# Side-chain swaps in a minibinder against a bacterial ACT domain protein

The starting design was a helical minibinder of 72 residues, set against a bacterial ACT domain-containing protein. All structures and binding effects described here were computed, not measured.

Target sequence: MTIKQLSVFLENKTGRINDVAKTLAKYDINMHAFSMAESTDFGILRLIVSDVDKAVEVLRAENFAVMLTDVVCISCPNVAGSLSAILECLAVEQIFIEYMYAFAQGDTANVVIRPNDLKKCVQVLEKCQCDILNKNNL

Starting binder sequence: NERALKYKNVRKKLGQIKFILSQFFDKDEAIEALEEIAKVYIKKSNDEEEKEIIQELLQEFINDKDIKLKGQ

Predicted complex (target, then binder):
Amino acid sequence: MTIKQLSVFLENKTGRINDVAKTLAKYDINMHAFSMAESTDFGILRLIVSDVDKAVEVLRAENFAVMLTDVVCISCPNVAGSLSAILECLAVEQIFIEYMYAFAQGDTANVVIRPNDLKKCVQVLEKCQCDILNKNNL
Amino acid sequence: NERALKYKNVRKKLGQIKFILSQFFDKDEAIEALEEIAKVYIKKSNDEEEKEIIQELLQEFINDKDIKLKGQ
């Protein structure tokens, strides 16, 4: 039970993030979440979007290099300790989180996780009774 | 000679990108990302020899991955 993350590869980052955002907006595609991973002259813009297949199509037409990655998304109640309980459950099972980021959806925080082992991560989250989101819940 | 210099320059550029990608992706993902980047370079290029060289280098990088996988 995973969702698709869109990765957009940016060599010259000045103005290019805005070009991505403008392209998505032109086709009425919402950016639910984003995160930037970067090196000196190179960046990877990670996106969760409302229509990933259409986003790939329109970004490629604008000569952006893009790739899809499977990630886990969980719903985290806006209550103190909720995230730490989930992260502790993953840590007990020795799940390494390569990266994570969050976005708001109404009154909840949704957390995107890229673990070292997707299948095990999902299994552990199910055992911990975490609310795992799919494409239909975004 | 002219092709050889062009090959060397393209190899250096793609090799640098592949190295950077390896900092963020495992080997299989880094090759996939490089393929997507190379597709954009090919689409933008007006130099047919450059396009041919990019395709050759990409296949070479893919073959290195396949050799390692066969060894497993």

The binder rested its second and third helices, and the loop between them, against the target's strands and nearby loops. Binder I20, L21, F24, F25, A33 and I37 covered a hydrophobic patch that included target F9, F42, I44 and M67. Around it, binder E29 and E36 formed salt bridges with target R114 and R60, respectively. Binder Y41 hydrogen-bonded to target E11, and binder K43 to target N63.

Swaps always refer to binder residues. Each mutant was made from, and compared with, the best design up to that point, called the working design.

## 1. F25Y

Binder F25, in the loop after helix 2, lay against target F9, I44 and M67. With tyrosine there, the mutant was predicted to bind more tightly and became the working design.

Y25 packed against target F96 and E98, and the binder shifted: its F19 reached target E38, S39 and F42, while its L21 left target F9 and F42. The added hydroxyl may have suited this more polar edge better than the hydrophobic patch.

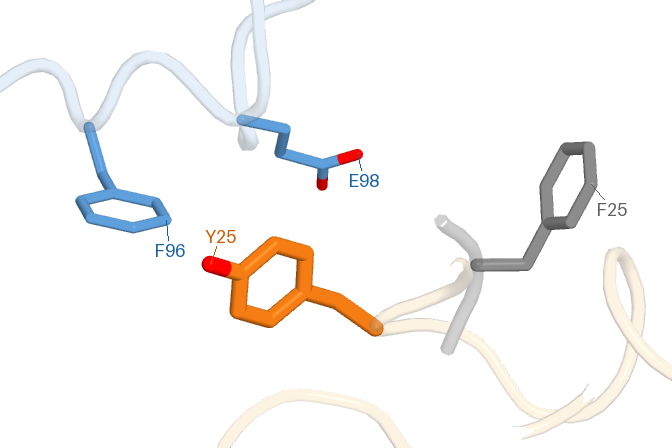
F25Y near target F96 and E98, with the old binder laid onto the new pose, the old side chain in gray, the new one in orange and target residues in blue. Dashes in these pictures mark polar contacts in a single prediction; the text follows the consensus of the predictions, so the two can differ.

## 2. Q16W and E35Q

Binder Q16, on helix 2, touched target F42 and hydrogen-bonded to the backbone of target D41, whereas binder E35 had no lasting contact. Computed binding went up, and both swaps joined F25Y in the working design.

W16 spread over target F9, L10 and F42, while binder I20 and I37 came off F42. Q35 still made no lasting contact. The broad indole covering hydrophobic surface is the likelier cause, although neither swap was tested alone.

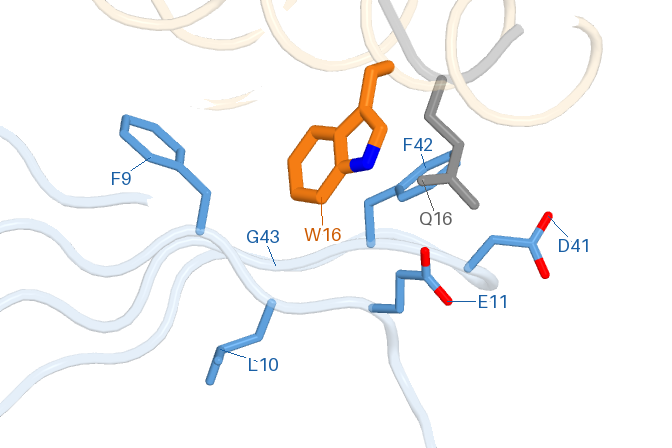
Q16W with target F9, L10, E11, D41, F42 and G43.

## 3. K70T

Binder K70, near the C terminus, made no consistent contact with the target. The modelled interface deteriorated sharply.

T70 made none either, yet the binder moved. Its W16 left target F9 and L10, and its I20 and L21 returned to the target's aromatic rings, much as in the starting design. Local contacts do not explain this result.

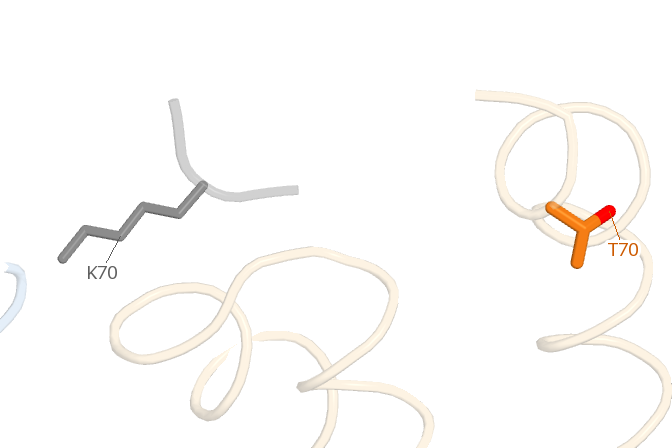
K70T, with the old binder laid onto the new pose and no target residue near enough to draw.

## 4. D26R

Binder D26, next to Y25, had no regular partner on the target. Arginine brought a large predicted loss.

R26 formed a salt bridge with target E98 and a hydrogen bond to the backbone of target P115, but also came close to the positive charge of target R114. The binder shifted and its W16 lost its packing. The new polar contacts apparently could not repay that cost.

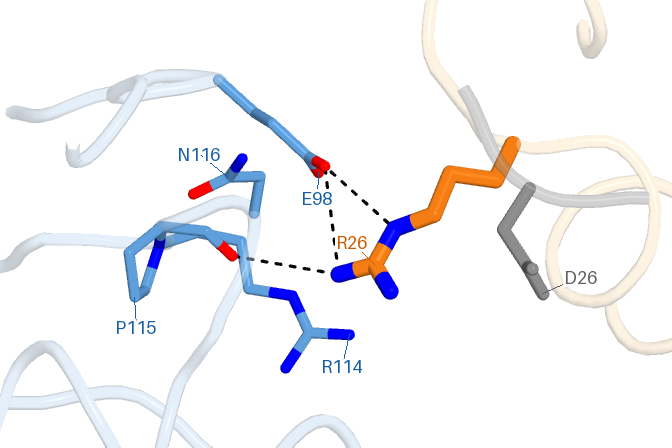
D26R with target E98, R114, P115 and N116.

## 5. D26R and I53V

This mutant combined D26R with a swap at binder I53 on helix 4, and neither original residue stayed in touch with the target. It was predicted to bind far more weakly.

R26 made the same contacts and also reached target N116, while V53 remained uninvolved. Binder W16 again left target F9 and L10. The arginine alone could account for the loss.

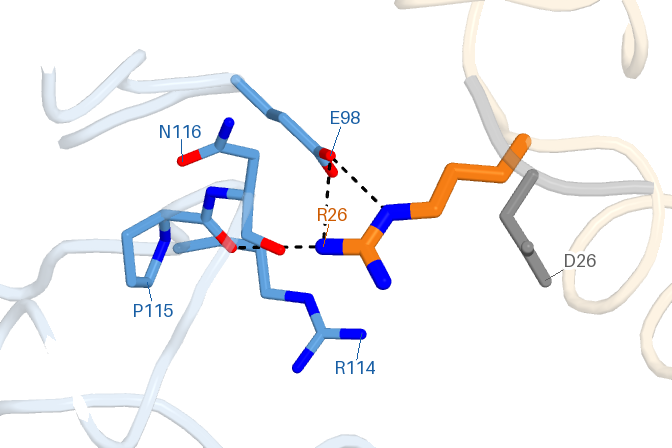
D26R from the mutant with I53V, beside target E98, R114, P115 and N116.

## 6. D26R and K44Q

Here D26R was paired with a swap at binder K44 on helix 3, which, like D26, lacked a stable contact in the working design. Computed binding went down steeply.

Q44 touched target N63, but R26 again sat between target E98 and R114 in a shifted pose. Neither accompanying swap had offset the arginine.

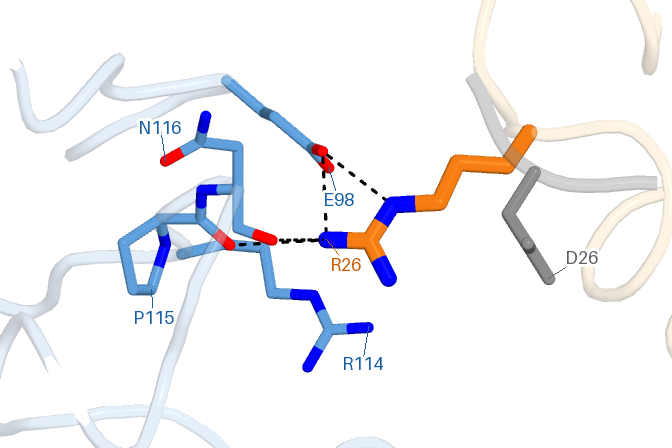
D26R from the mutant with K44Q, beside target E98, R114, P115 and N116.

## 7. K43N

Binder K43, on helix 3, both packed against and hydrogen-bonded to target N63. The swap gave a large predicted loss.

N43 only grazed N63, and binder W16 slipped off target F9 and L10. Asparagine can form hydrogen bonds, but it was probably too short to replace lysine here.

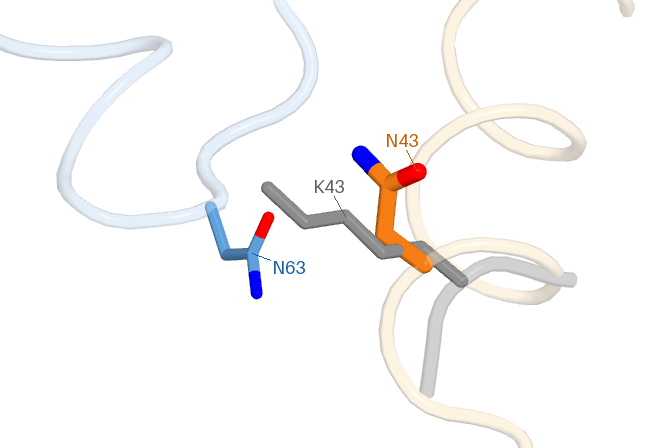
K43N with target N63.

## 8. W16F and K43D

Binder W16 covered target F9, L10 and F42, and binder K43 held target N63. With both replaced, the modelled interface deteriorated greatly.

Neither F16 nor D43 kept a contact, and binder F19 left target E38, S39 and F42. A smaller ring and a short acidic side chain could each have contributed, so the loss cannot be assigned to one.

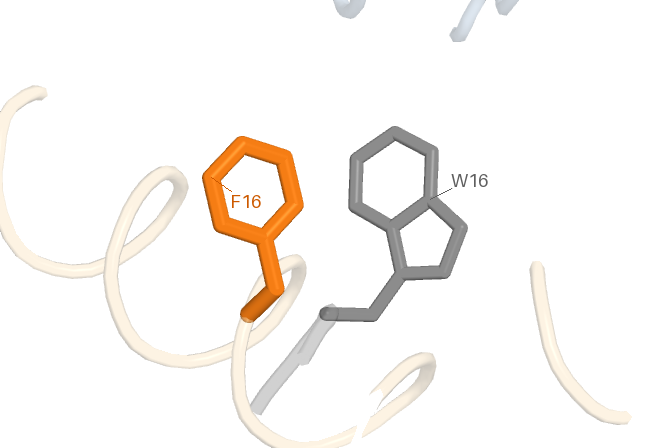
W16F, with the old binder laid onto the new pose and no target residue close enough to show.

## 9. K43L

Leucine replaced binder K43, the hydrogen-bonding partner of target N63. The mutant was predicted to bind much more weakly.

The binder could not be placed reliably, so no new contacts can be described. Leucine's side chain cannot form hydrogen bonds, and together with K43N this suggests a need for both reach and a polar tip.

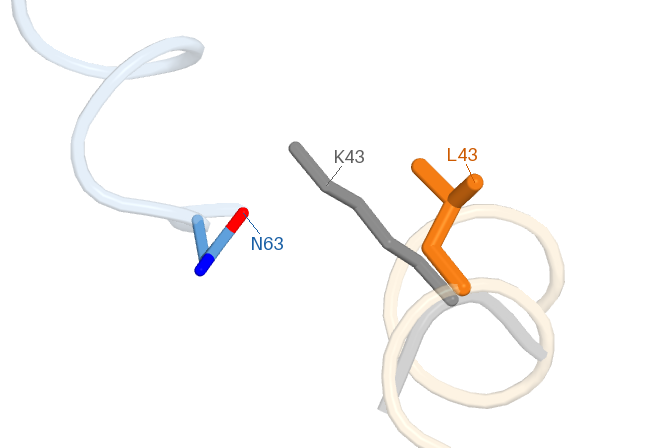
K43L near target N63, with the mutant laid onto the working design's pose.

## 10. Y41L

Binder Y41, on helix 3, hydrogen-bonded to target E11. Computed binding went down markedly.

L41 found no lasting partner, and binder W16 lost its packing as the pose changed. The tyrosine hydroxyl, a good donor to a carboxylate, probably helped fix the binder's position.

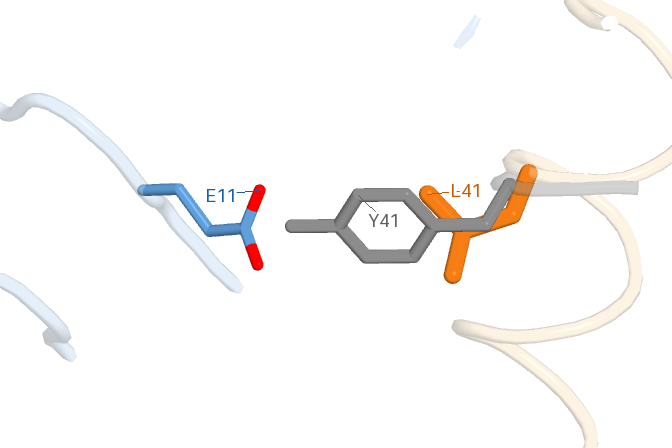
Y41L with target E11.

## 11. Y25F

This swap restored the original phenylalanine in place of binder Y25, which lay against target F96 and E98. A large predicted loss followed.

F25 returned to target F9, I44 and M67, and binder W16 came away from target F9, L10 and F42. The tryptophan's packing therefore seemed to depend on the pose that tyrosine supported.

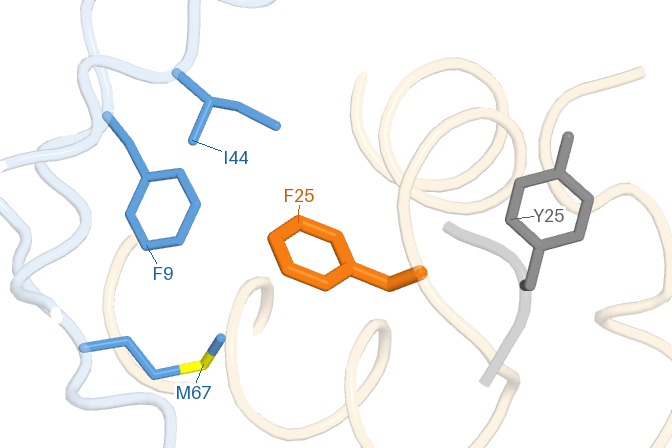
Y25F with target F9, I44 and M67, the old binder laid onto the new pose.

## 12. K12L

Binder K12, on helix 2, formed a salt bridge with target E11, though it also lay near the like-charged target K13. The modelled interface deteriorated severely.

L12 had no consistent contact, and binder W16 and F19 lost packing as the binder moved. The attraction to E11 had presumably outweighed any repulsion from K13.

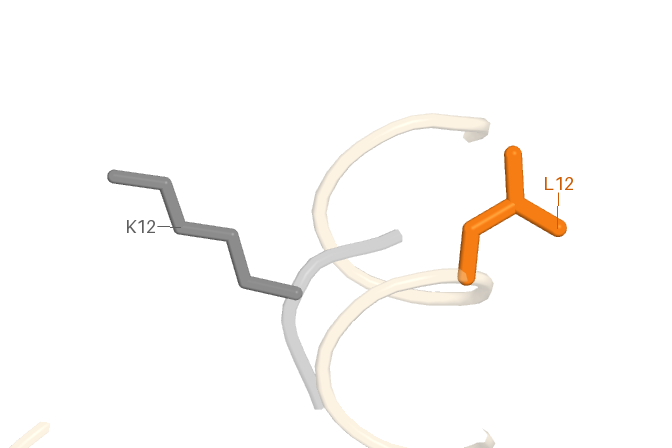
K12L, with the old binder laid onto the new pose and no target residue within drawing range.

## 13. F19W

Binder F19, on helix 2, nestled against target E38, S39, F42, G43 and I44. With tryptophan there, the mutant was predicted to bind far more weakly.

W19 held no contact, and in the altered pose binder W16 and I20 both left target F9. The larger ring probably did not fit the space that phenylalanine had filled.

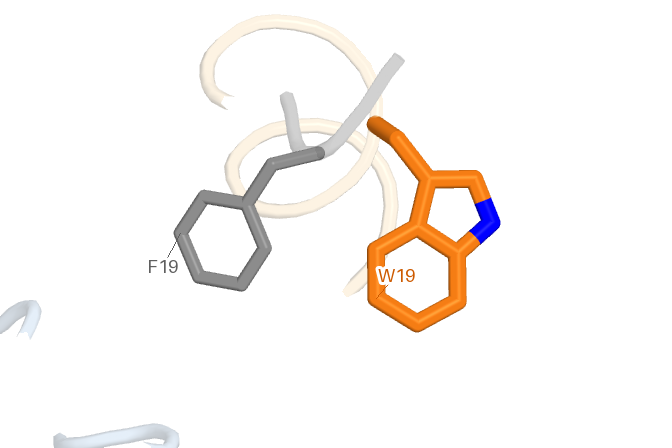
F19W, with the old binder laid onto the new pose and no target residue near enough to appear.

## 14. Q23D and A33W

Binder Q23 touched target I44, and binder A33 sat against target F9. Computed binding went down substantially.

D23 gained a salt bridge with target R46, and W33 lay across target S7, V8, F9, I44 and A65 to M67. The overall pose held, but binder I20 and F24 lost target F9, and binder W16 lost target L10. W33 may have crowded its neighbours, although the paired swaps leave the cause open.

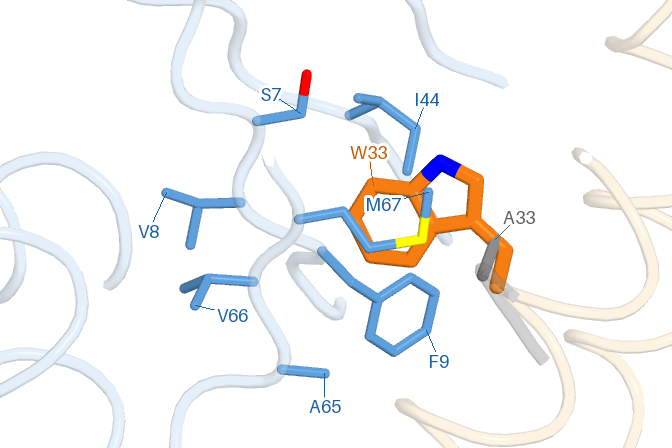
A33W with target S7, V8, F9, I44, A65, V66 and M67.

## 15. F24A

Binder F24, in the loop, rested on target F9 and I44. Computed binding was essentially unchanged, and the working design was kept.

A24 no longer made those contacts, but the pose held. Other binder residues also covered F9 and I44, which may have made this ring dispensable.

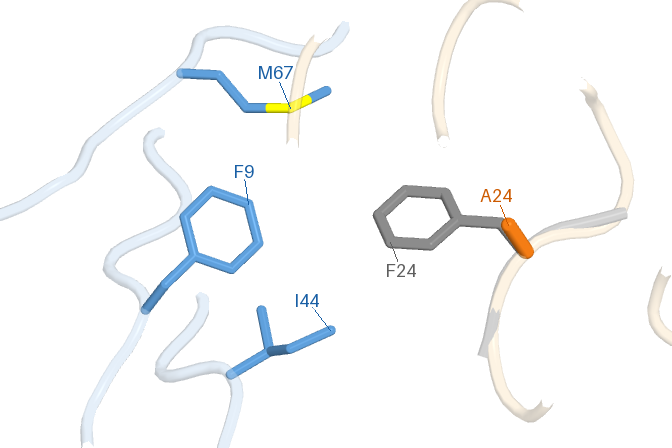
F24A with target F9, I44 and M67.

## 16. G15N and K43L

Binder G15 only brushed target F42, while binder K43 hydrogen-bonded to target N63. The pair of swaps produced a large predicted loss.

No dependable pose emerged. K43L had done the same alone, so this shows only that G15N did not compensate.

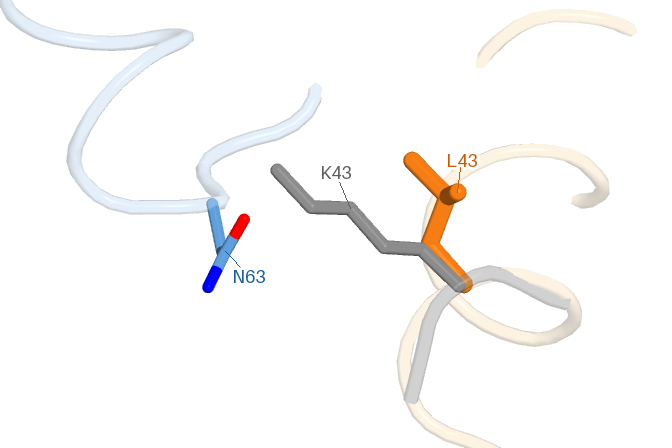
K43L from the mutant with G15N, laid onto the working design's pose near target N63.

## 17. F24Y

A hydroxyl was added to binder F24, the ring on target F9 and I44. The modelled interface deteriorated sharply.

Y24 packed against target A37 and I44 and hydrogen-bonded to the backbone of target E38, while binder W16 lost its packing. Since alanine had been tolerated, the likely problem was that the hydroxyl favored a different, poorer placement of the binder.

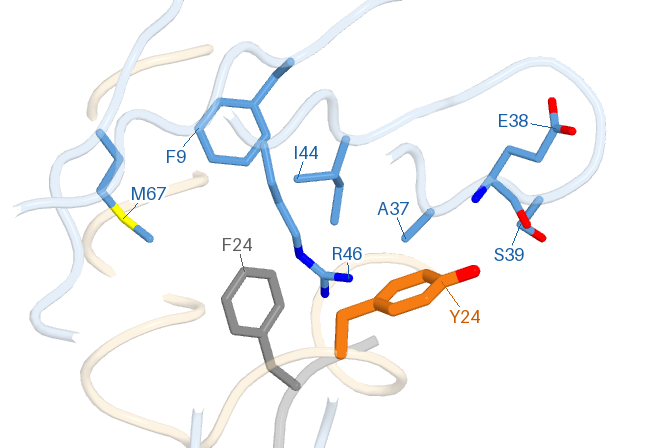
F24Y with target F9, A37, E38, S39, I44, R46 and M67.

## 18. F19Y and E36G

Binder F19 lay along target E38, S39 and F42 to I44, and binder E36 formed a salt bridge with target R60. The mutant was predicted to bind more weakly.

Y19 retained only target F42, and G36 merely skimmed target A65. Reduced packing, the missing salt bridge and glycine's tendency to loosen a helix are all plausible causes, which this mutant could not separate.

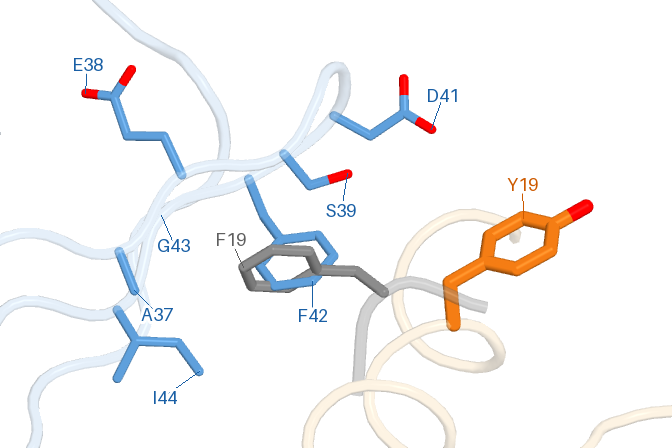
F19Y with target A37, E38, S39, D41, F42, G43 and I44.

## 19. Y25L

Leucine replaced binder Y25, which packed against target F96 and E98. Computed binding went down steeply.

L25 settled on target I44 and M67, and binder W16 and F19 lost contacts. Like phenylalanine, this purely hydrophobic side chain seemed to draw the loop back onto the hydrophobic patch.

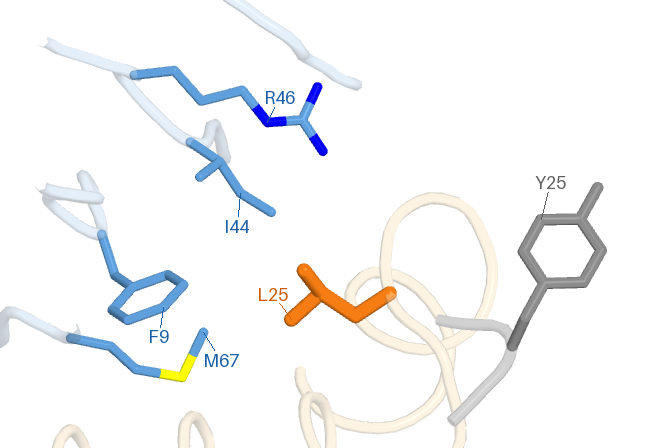
Y25L with target F9, I44, R46 and M67, the old binder laid onto the new pose.

## The resulting design

The best design overall was mutant 2, carrying Q16W, F25Y and E35Q. It was predicted to bind far more tightly than the starting design, and its interface was modelled with confidence.

Final binder sequence: NERALKYKNVRKKLGWIKFILSQFYDKDEAIEALQEIAKVYIKKSNDEEEKEIIQELLQEFINDKDIKLKGQ

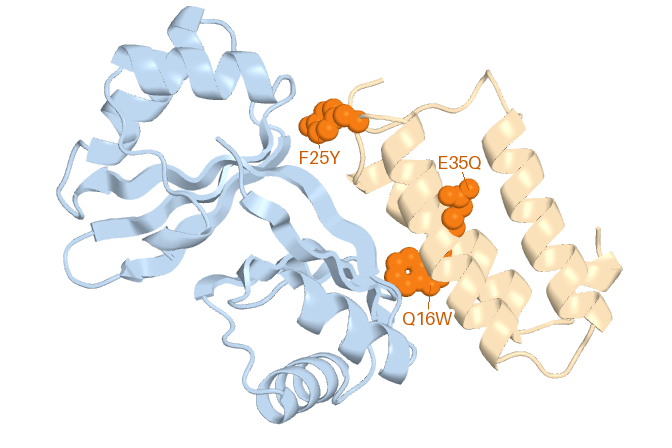
The whole final complex, with the target in pale blue, the binder in pale orange and the side chains that differ from the start as orange spheres.

## What this target wants from a binder

The predictions favor aromatic side chains of particular shapes: tryptophan at binder position 16 over target F9, L10 and F42, phenylalanine at 19 beside target F42 and I44, and tyrosine at 25 against target F96 and E98. Position 24 tolerated alanine but not tyrosine.

Around this core, they favor long polar side chains, with binder K12 and Y41 reaching target E11 and binder K43 reaching target N63. Binder E29 and E36 kept their salt bridges to target R114 and R60, though neither was tested alone.

The predictions argue against arginine at binder position 26, tryptophan at 19, purely hydrophobic residues at 12, 25 and 41, and short or nonpolar residues at 43. Tryptophan at 33 is suspect but was not isolated. Above all, they disfavor new local contacts that come at the expense of W16's packing. That arrangement appeared delicate in the models, since even the remote K70T swap upset it.